The starting design is an 86-residue helical minibinder, rich in lysine and glutamate, with no reliably predicted way of sitting on its target. That target is a NADase-type glycan-binding domain-containing protein from Streptomyces, possibly just one domain of it. All structures and binding effects here are computed rather than measured, so they may be mistaken.

Target sequence: MNTAWSAARDHFAKRAQVTPDSAEASRSFDGHPPKVLFDKINNSWWGPGVSQSADGKWIEARFKEPTRLLDILITSGISTKASDLSEAALPHRMDAIIITADGKQTTRQITLDQVSGPQQRKFRAQNVVSVRFVIRSAFNVGADKQVSMAEIEFFTRAATSGT

Starting binder: MSKEVKKKFKELEKEKKVDKIAKLLRRLHIRVIDEMEKEGKSEKEEKKASKEIRKFMKIVSDNADNPDFDFNKGLKEFKKKLKKVL

Co-folded model of the target and the binder:
Amino acid sequence: MNTAWSAARDHFAKRAQVTPDSAEASRSFDGHPPKVLFDKINNSWWGPGVSQSADGKWIEARFKEPTRLLDILITSGISTKASDLSEAALPHRMDAIIITADGKQTTRQITLDQVSGPQQRKFRAQNVVSVRFVIRSAFNVGADKQVSMAEIEFFTRAATSGT
Amino acid sequence: MSKEVKKKFKELEKEKKVDKIAKLLRRLHIRVIDEMEKEGKSEKEEKKASKEIRKFMKIVSDNADNPDFDFNKGLKEFKKKLKKVL
Repeated sequence: MNTAWSAARDHFAKRAQVTPDSAEASRSFDGHPPKVLFDKINNSWWGPGVSQSADGKWIEARFKEPTRLLDILITSGISTKASDLSEAALPHRMDAIIITADGKQTTRQITLDQVSGPQQRKFRAQNVVSVRFVIRSAFNVGADKQVSMAEIEFFTRAATSGT
Repeated sequence: MSKEVKKKFKELEKEKKVDKIAKLLRRLHIRVIDEMEKEGKSEKEEKKASKEIRKFMKIVSDNADNPDFDFNKGLKEFKKKLKKVL
């Protein structure tokens, strides 16, 4: 296996965004479905519709074709604005369950910070058909707040330019 | 109607700024659904409550710049409608 070579290529590769074909969730707050995570509208958000525990609540993105993933961007909360950060609980740790085209399942742990705006995480996987993000813990939990996310963006390797 | 929901209605009665009203209504919405979930209400029952709350949020948003809008009259009517689906 050439894992060191693959990692080096990923590090230098130009990124291109890939949009999932469909999305679903274990539950969604009414008017806030999981597809809003992928629509690039900064004032739309998804939440599971419960304020206390989001542990075990999930969203799942499915790709039209097997997809190589290199990075993700996750925007926590109800928007990208710092002034809105206190209006929601924010995901702290999530399990990302990855299904590949051969039916294999792997699980990656994602740890987020309590910050506004996009958070980039390395997310390298090949032949991905779906990713399920399962919430495990949260920041800023309160009685009238739910764990919320405004965007999830997936990135693949961009086509190589010719010279 | 719980004490926490009644408290939020009292806060709404005193508020005059549209952006603060919108935040209070969002917090009320989350509280209502969380309480209905804890009480074992069905998804259908929760959607009915959510629909009433979203209707009032839209009425407030549509009348943000309307000096003839009677917010407290609208709020009382909304409270009555919400009680029927809780």

Each mutant is built from the best design so far, the incumbent, and compared with it.

The first mutant combines I33L in the binder's second helix with E46D in its third. Neither original residue has an identifiable partner. The mutant is predicted to bind worse. It also lacks a dependable placement, so contacts cannot explain the loss.

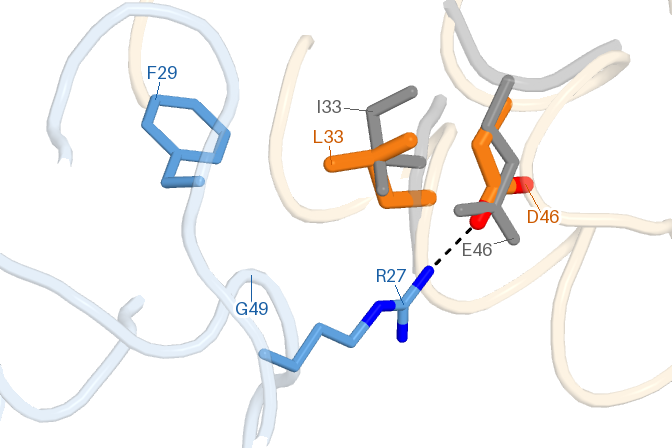
I33L and E46D with target R27, F29 and G49; old side chains are gray, new ones orange and target residues blue. The close-ups each come from a single predicted structure, whose polar contacts are dashed; the text counts only contacts that most of the models share.

R54K exchanges one positive side chain for another in helix 3, again with no established contact to lose. Predicted affinity is about the same, and the starting design stays. K54 forms a salt bridge with target D30, evidently too little to make a difference.

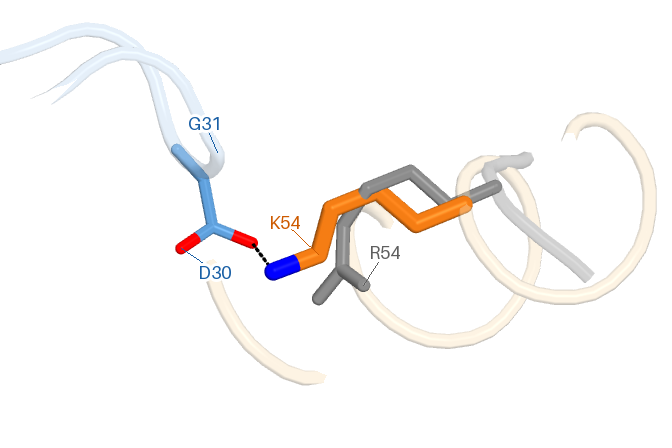
R54K beside target D30 and G31.

R26Q and R27Q neutralize neighboring arginines in helix 2, neither with a clear partner. The result is expected to be a weaker binder. Positive charge may be useful here, but the placement remains too uncertain to show why.

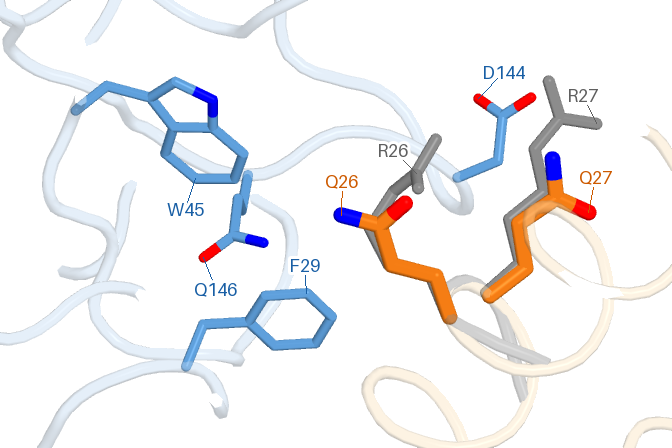
R26Q and R27Q with target F29, W45, D144 and Q146, the old binder overlaid on the new pose.

E37Y replaces a helix 2 glutamate, also without defined contacts, with tyrosine. Predicted affinity increases greatly, and this mutant becomes the incumbent. The binder now has a definite placement, with Y37 lying against target R27 and V50. A broad aromatic ring probably suits the valine and the arginine's long side chain better than a flexible acid does.

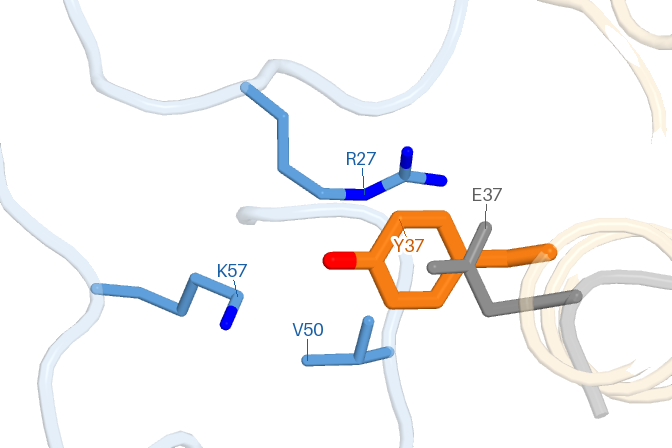
E37Y with target R27, V50 and K57.

Next come K8R in helix 1 and E46K. Binder K8 rests against target D144 in a salt bridge, while E46 pairs with target R27. Predicted binding hardly changes, and neither mutation is kept. R8 preserves its bridge, but K46 puts a positive charge near the target arginine. New contacts from binder R26 to target W45, I78 and E87 may compensate.

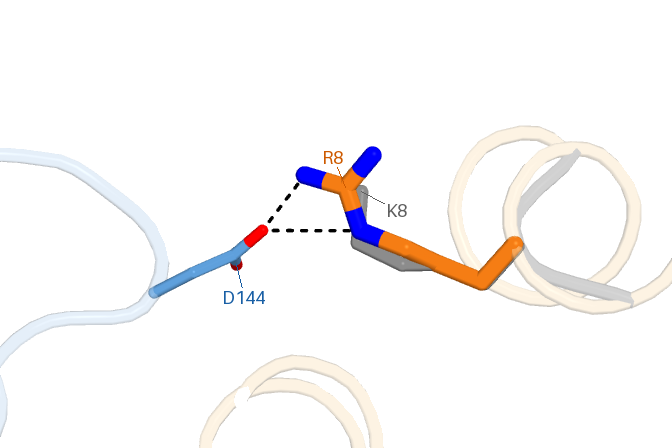
K8R and target D144, the old binder overlaid on the new pose.

H29M and I30Y alter the middle of helix 2. Both original residues touch target F29, and I30 also reaches target G49, V50, D144 and Q146. The pair is predicted to destabilize the complex severely. M29 still meets target F29, and Y30 even adds hydrogen bonds to the target backbone at V50, S51 and K145. However, binder R27 and D34 lose packing, so the larger ring may be displacing its neighbors, though the two mutations cannot be separated.

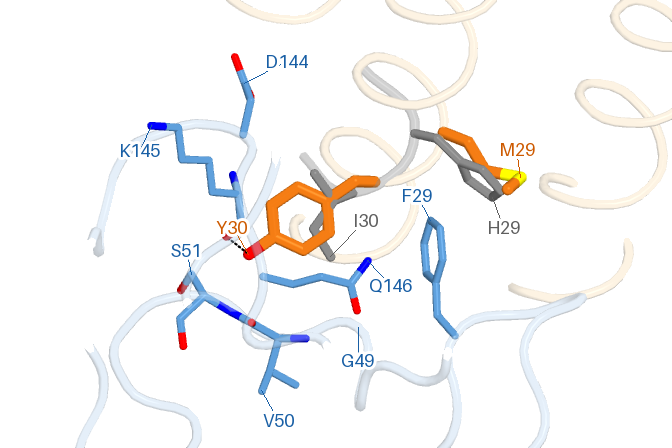
I30Y and H29M among target F29, V50, S51, D144 and K145.

D34N is paired with R54K. Binder D34 lies against target V50 and S51, hydrogen bonding to the serine's backbone and side chain, and R54 bridges to target D30. This mutant is predicted to bind better, and both mutations carry forward. The new residues keep the same contacts. Since R54K alone was neutral in the starting design, D34N is the likelier contributor: an amide can make these hydrogen bonds without the cost of partly burying a charge.

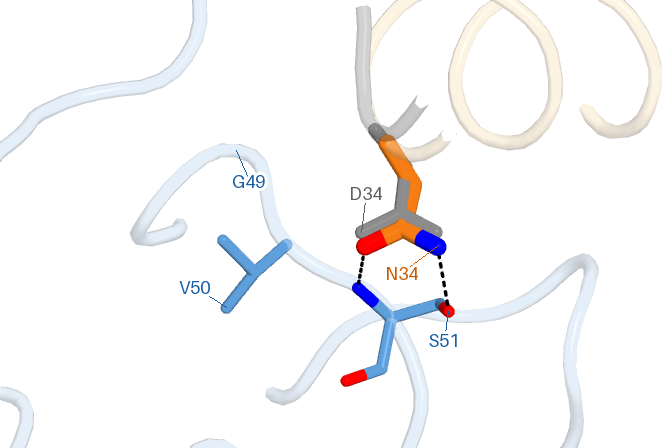
D34N with target G49, V50 and S51.

K8R returns alongside E46L, changing the residues that bridge to target D144 and R27, respectively. Predicted affinity holds roughly level, so the incumbent stays. R8 maintains its bridge, whereas L46 only grazes the target arginine. The charge pair at position 46 seems dispensable in this setting.

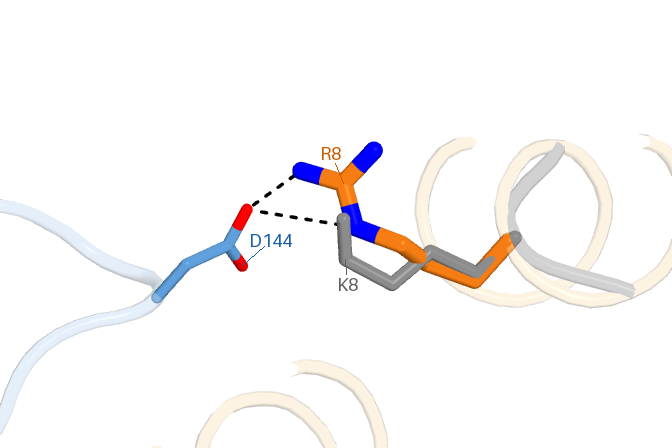
K8R beside target D144, with the old binder superimposed on the new pose.

I33L and Y37K change an isoleucine touching target F29 and the tyrosine against target R27 and V50. The mutant is expected to be a much weaker binder. L33 still reaches the phenylalanine, but K37 gives up the ring's packing and brings positive charge close to target R27. That is a plausible cause, although the leucine may share the blame.

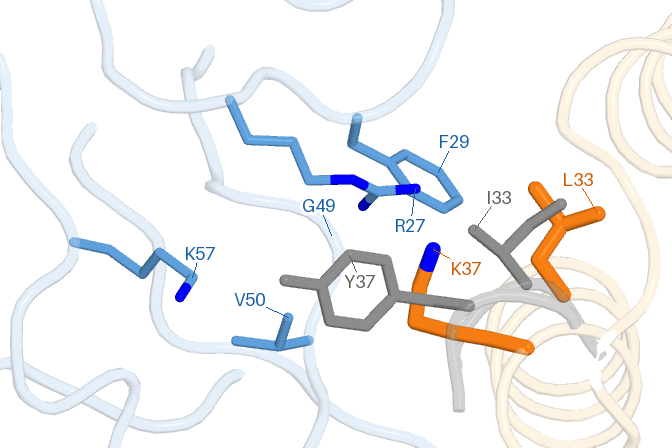
Y37K and I33L with target R27, F29, G49 and V50.

I30F and I33S replace both isoleucines that meet target F29; I30 also nestles among target G49, V50 and D144 through Q146. Predicted affinity decreases sharply. The new F30 loses target F29 and picks up target S51, while S33 stays in touch with target F29 but offers little nonpolar surface. Together they probably cover that ring poorly.

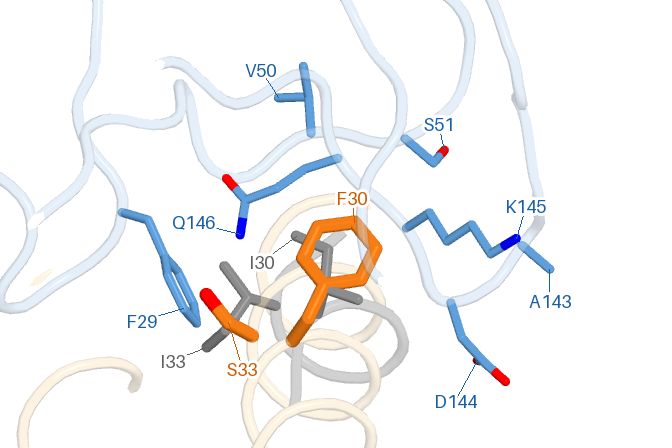
I30F and I33S with target F29, V50, S51, D144 and Q146.

K8H changes only the lysine paired with target D144. The mutant is predicted to bind about as well and is not adopted. H8 scarcely reaches the aspartate, and binder R31 loses its bridge to it too, suggesting that these charge pairs add little net benefit.

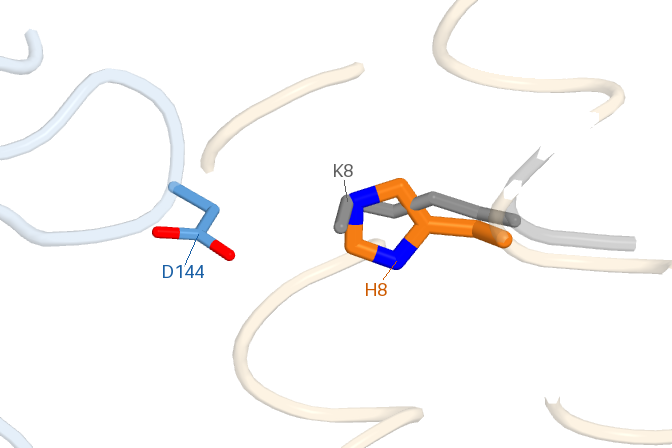
K8H next to target D144.

H29Y and I30R revisit the histidine on target F29 and the isoleucine tucked among the target's loops. They are predicted to diminish binding greatly. Y29 keeps its contact, but R30 turns toward target E87, forming a salt bridge and a backbone hydrogen bond. Of the isoleucine's packing partners, only target D144 remains, and binder R26 loses its own bridge to target E87. The new polar contacts apparently cannot replace a snug nonpolar fit.

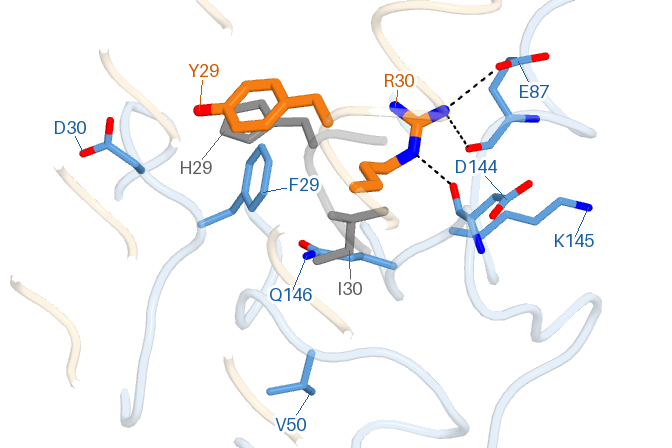
I30R and H29Y with target F29, V50, E87 and D144.

N34T replaces the asparagine that touches target V50 and hydrogen bonds with target S51. This mutant is predicted to bind worse. T34 retains the bond to the serine's backbone but loses the side-chain bond and the packing. Threonine, shorter and branched near the backbone, probably lacks the reach.

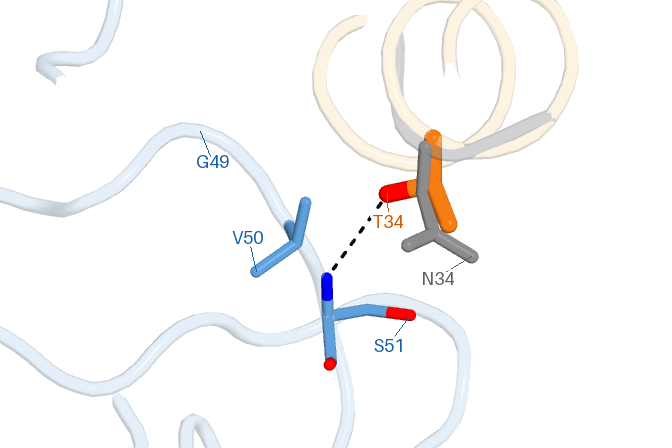
N34T with target G49, V50 and S51.

K23R and E46K alter a helix 2 lysine resting on target E87 and the glutamate paired with target R27. The combination is predicted to destabilize the complex substantially. R23 adds a salt bridge to target D84, but K46 faces a like charge, and binder I30 slips away from target G49, V50 and Q146. E46K was tolerated alongside K8R in an earlier incumbent, so repulsion alone is an incomplete explanation; this pair may shift helix 2 out of position.

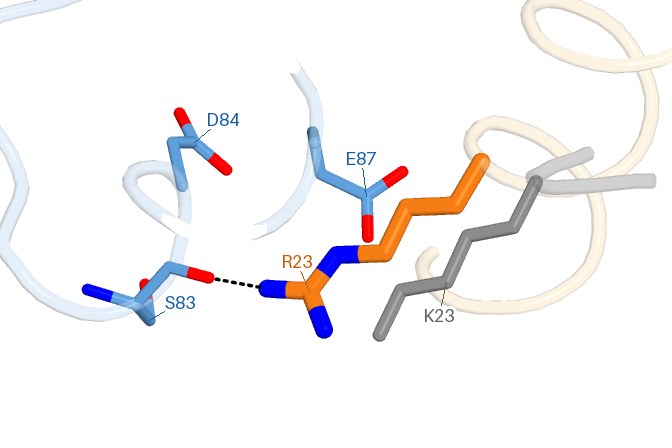
K23R with target S83, D84 and E87.

Y37H puts a smaller ring where tyrosine meets target R27 and V50. Predicted affinity decreases steeply. H37 touches the same partners, yet binder I30 loses target G49 and V50. The larger, less polar tyrosine ring may both cover its own patch better and help seat the rest of the helix.

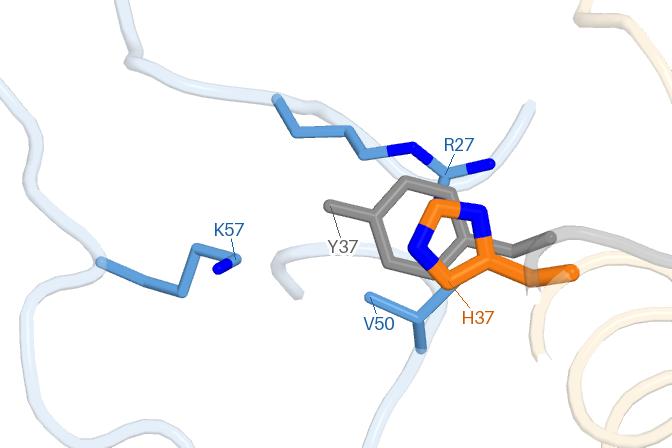
Y37H with target R27, V50 and K57.

R26K shortens the side chain that bridges to target E87. There is little change in predicted binding, and the incumbent is retained. K26 finds no lasting partner, but binder K23 now bridges to that glutamate, which likely makes up the difference.

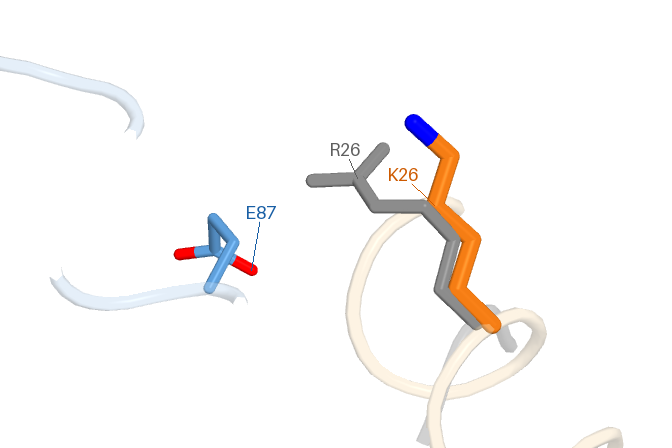
R26K and target E87.

I33Q swaps the isoleucine against target F29 for a polar amide. The result is expected to be a weaker binder. Q33 keeps that contact and adds packing and a backbone hydrogen bond at target G49, while binder I30 loses its hold on the same glycine. The added bond probably does not repay the loss of a nonpolar surface beside the phenylalanine.

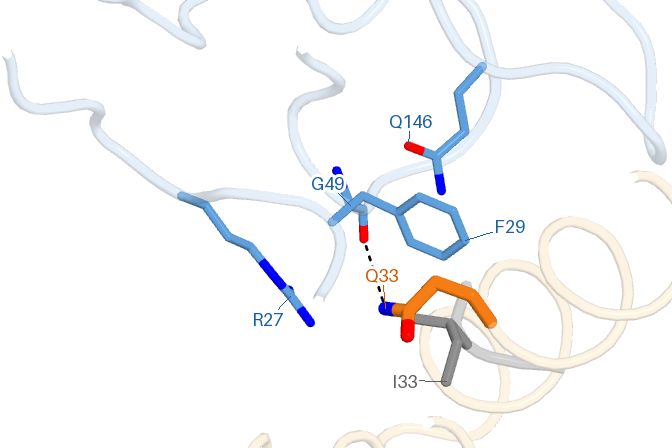
I33Q with target R27, F29, G49 and Q146.

R31M and K38Q each remove a positive charge from helix 2. R31 bridges to target D144, while K38 has no consistent partner. The pair is predicted to boost binding, and both mutations are kept. M31 lies against target D144, Q38 remains free, and binder K23 and R27 gain salt bridges to target E87 and D144, respectively. Thinning the crowded positive charges may let those remaining pair more effectively, though neither mutation can be credited alone.

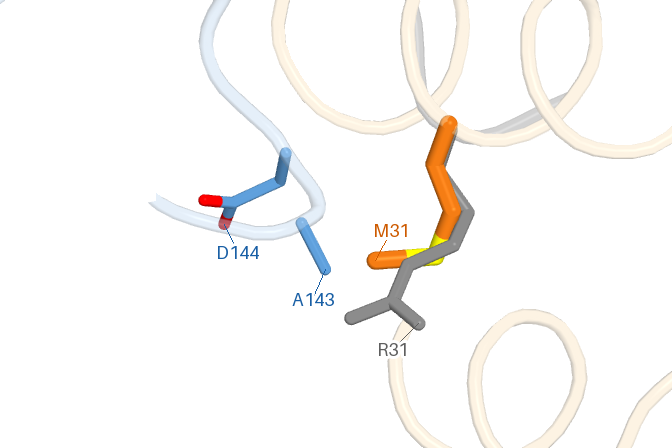
R31M with target A143 and D144.

That mutant is the best design overall. It carries R31M, D34N, E37Y, K38Q and R54K, has a confidently modelled interface, and is predicted to bind far better than the start.

Final binder: MSKEVKKKFKELEKEKKVDKIAKLLRRLHIMVINEMYQEGKSEKEEKKASKEIKKFMKIVSDNADNPDFDFNKGLKEFKKKLKKVL

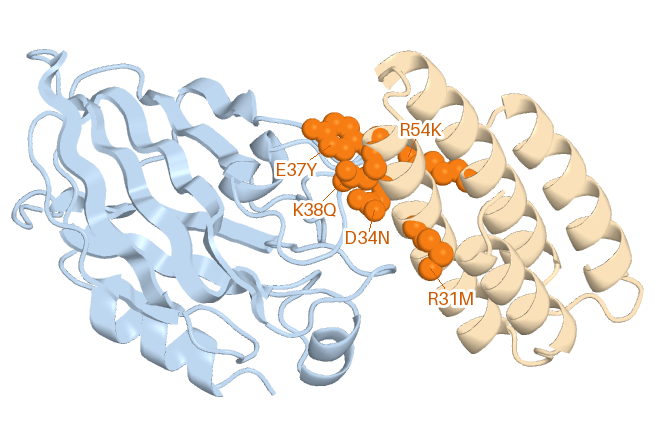
The final complex, with the target pale blue, the binder pale orange and side chains that differ from the start as orange spheres.

For this target, the predictions favor a helix laid across its loops, with binder positions 30, 33, 34 and 37 carrying the interface. Position 30 suits a compact nonpolar residue such as isoleucine, fitting among target F29, G49, V50 and D144 through Q146. Position 33 favors isoleucine against target F29, position 34 an asparagine that hydrogen bonds to target S51, and position 37 a tyrosine spanning target R27 and V50.

Around that core, binder K23 and R26 pair with target E87, binder K8 and R27 with target D144, E46 with target R27, and K54 with target D30. Several of these bridges appear individually expendable, and uncharged residues at 31 and 38 are favored as a pair.

The predictions argue against histidine or a charged residue at 37, threonine at 34, polar residues at 33, and combining K23R with E46K. Aromatics and arginine at 30 also look unfavorable, although each came with a second mutation. Above all, they favor preserving the central packing over adding a hydrogen bond or salt bridge that disturbs it.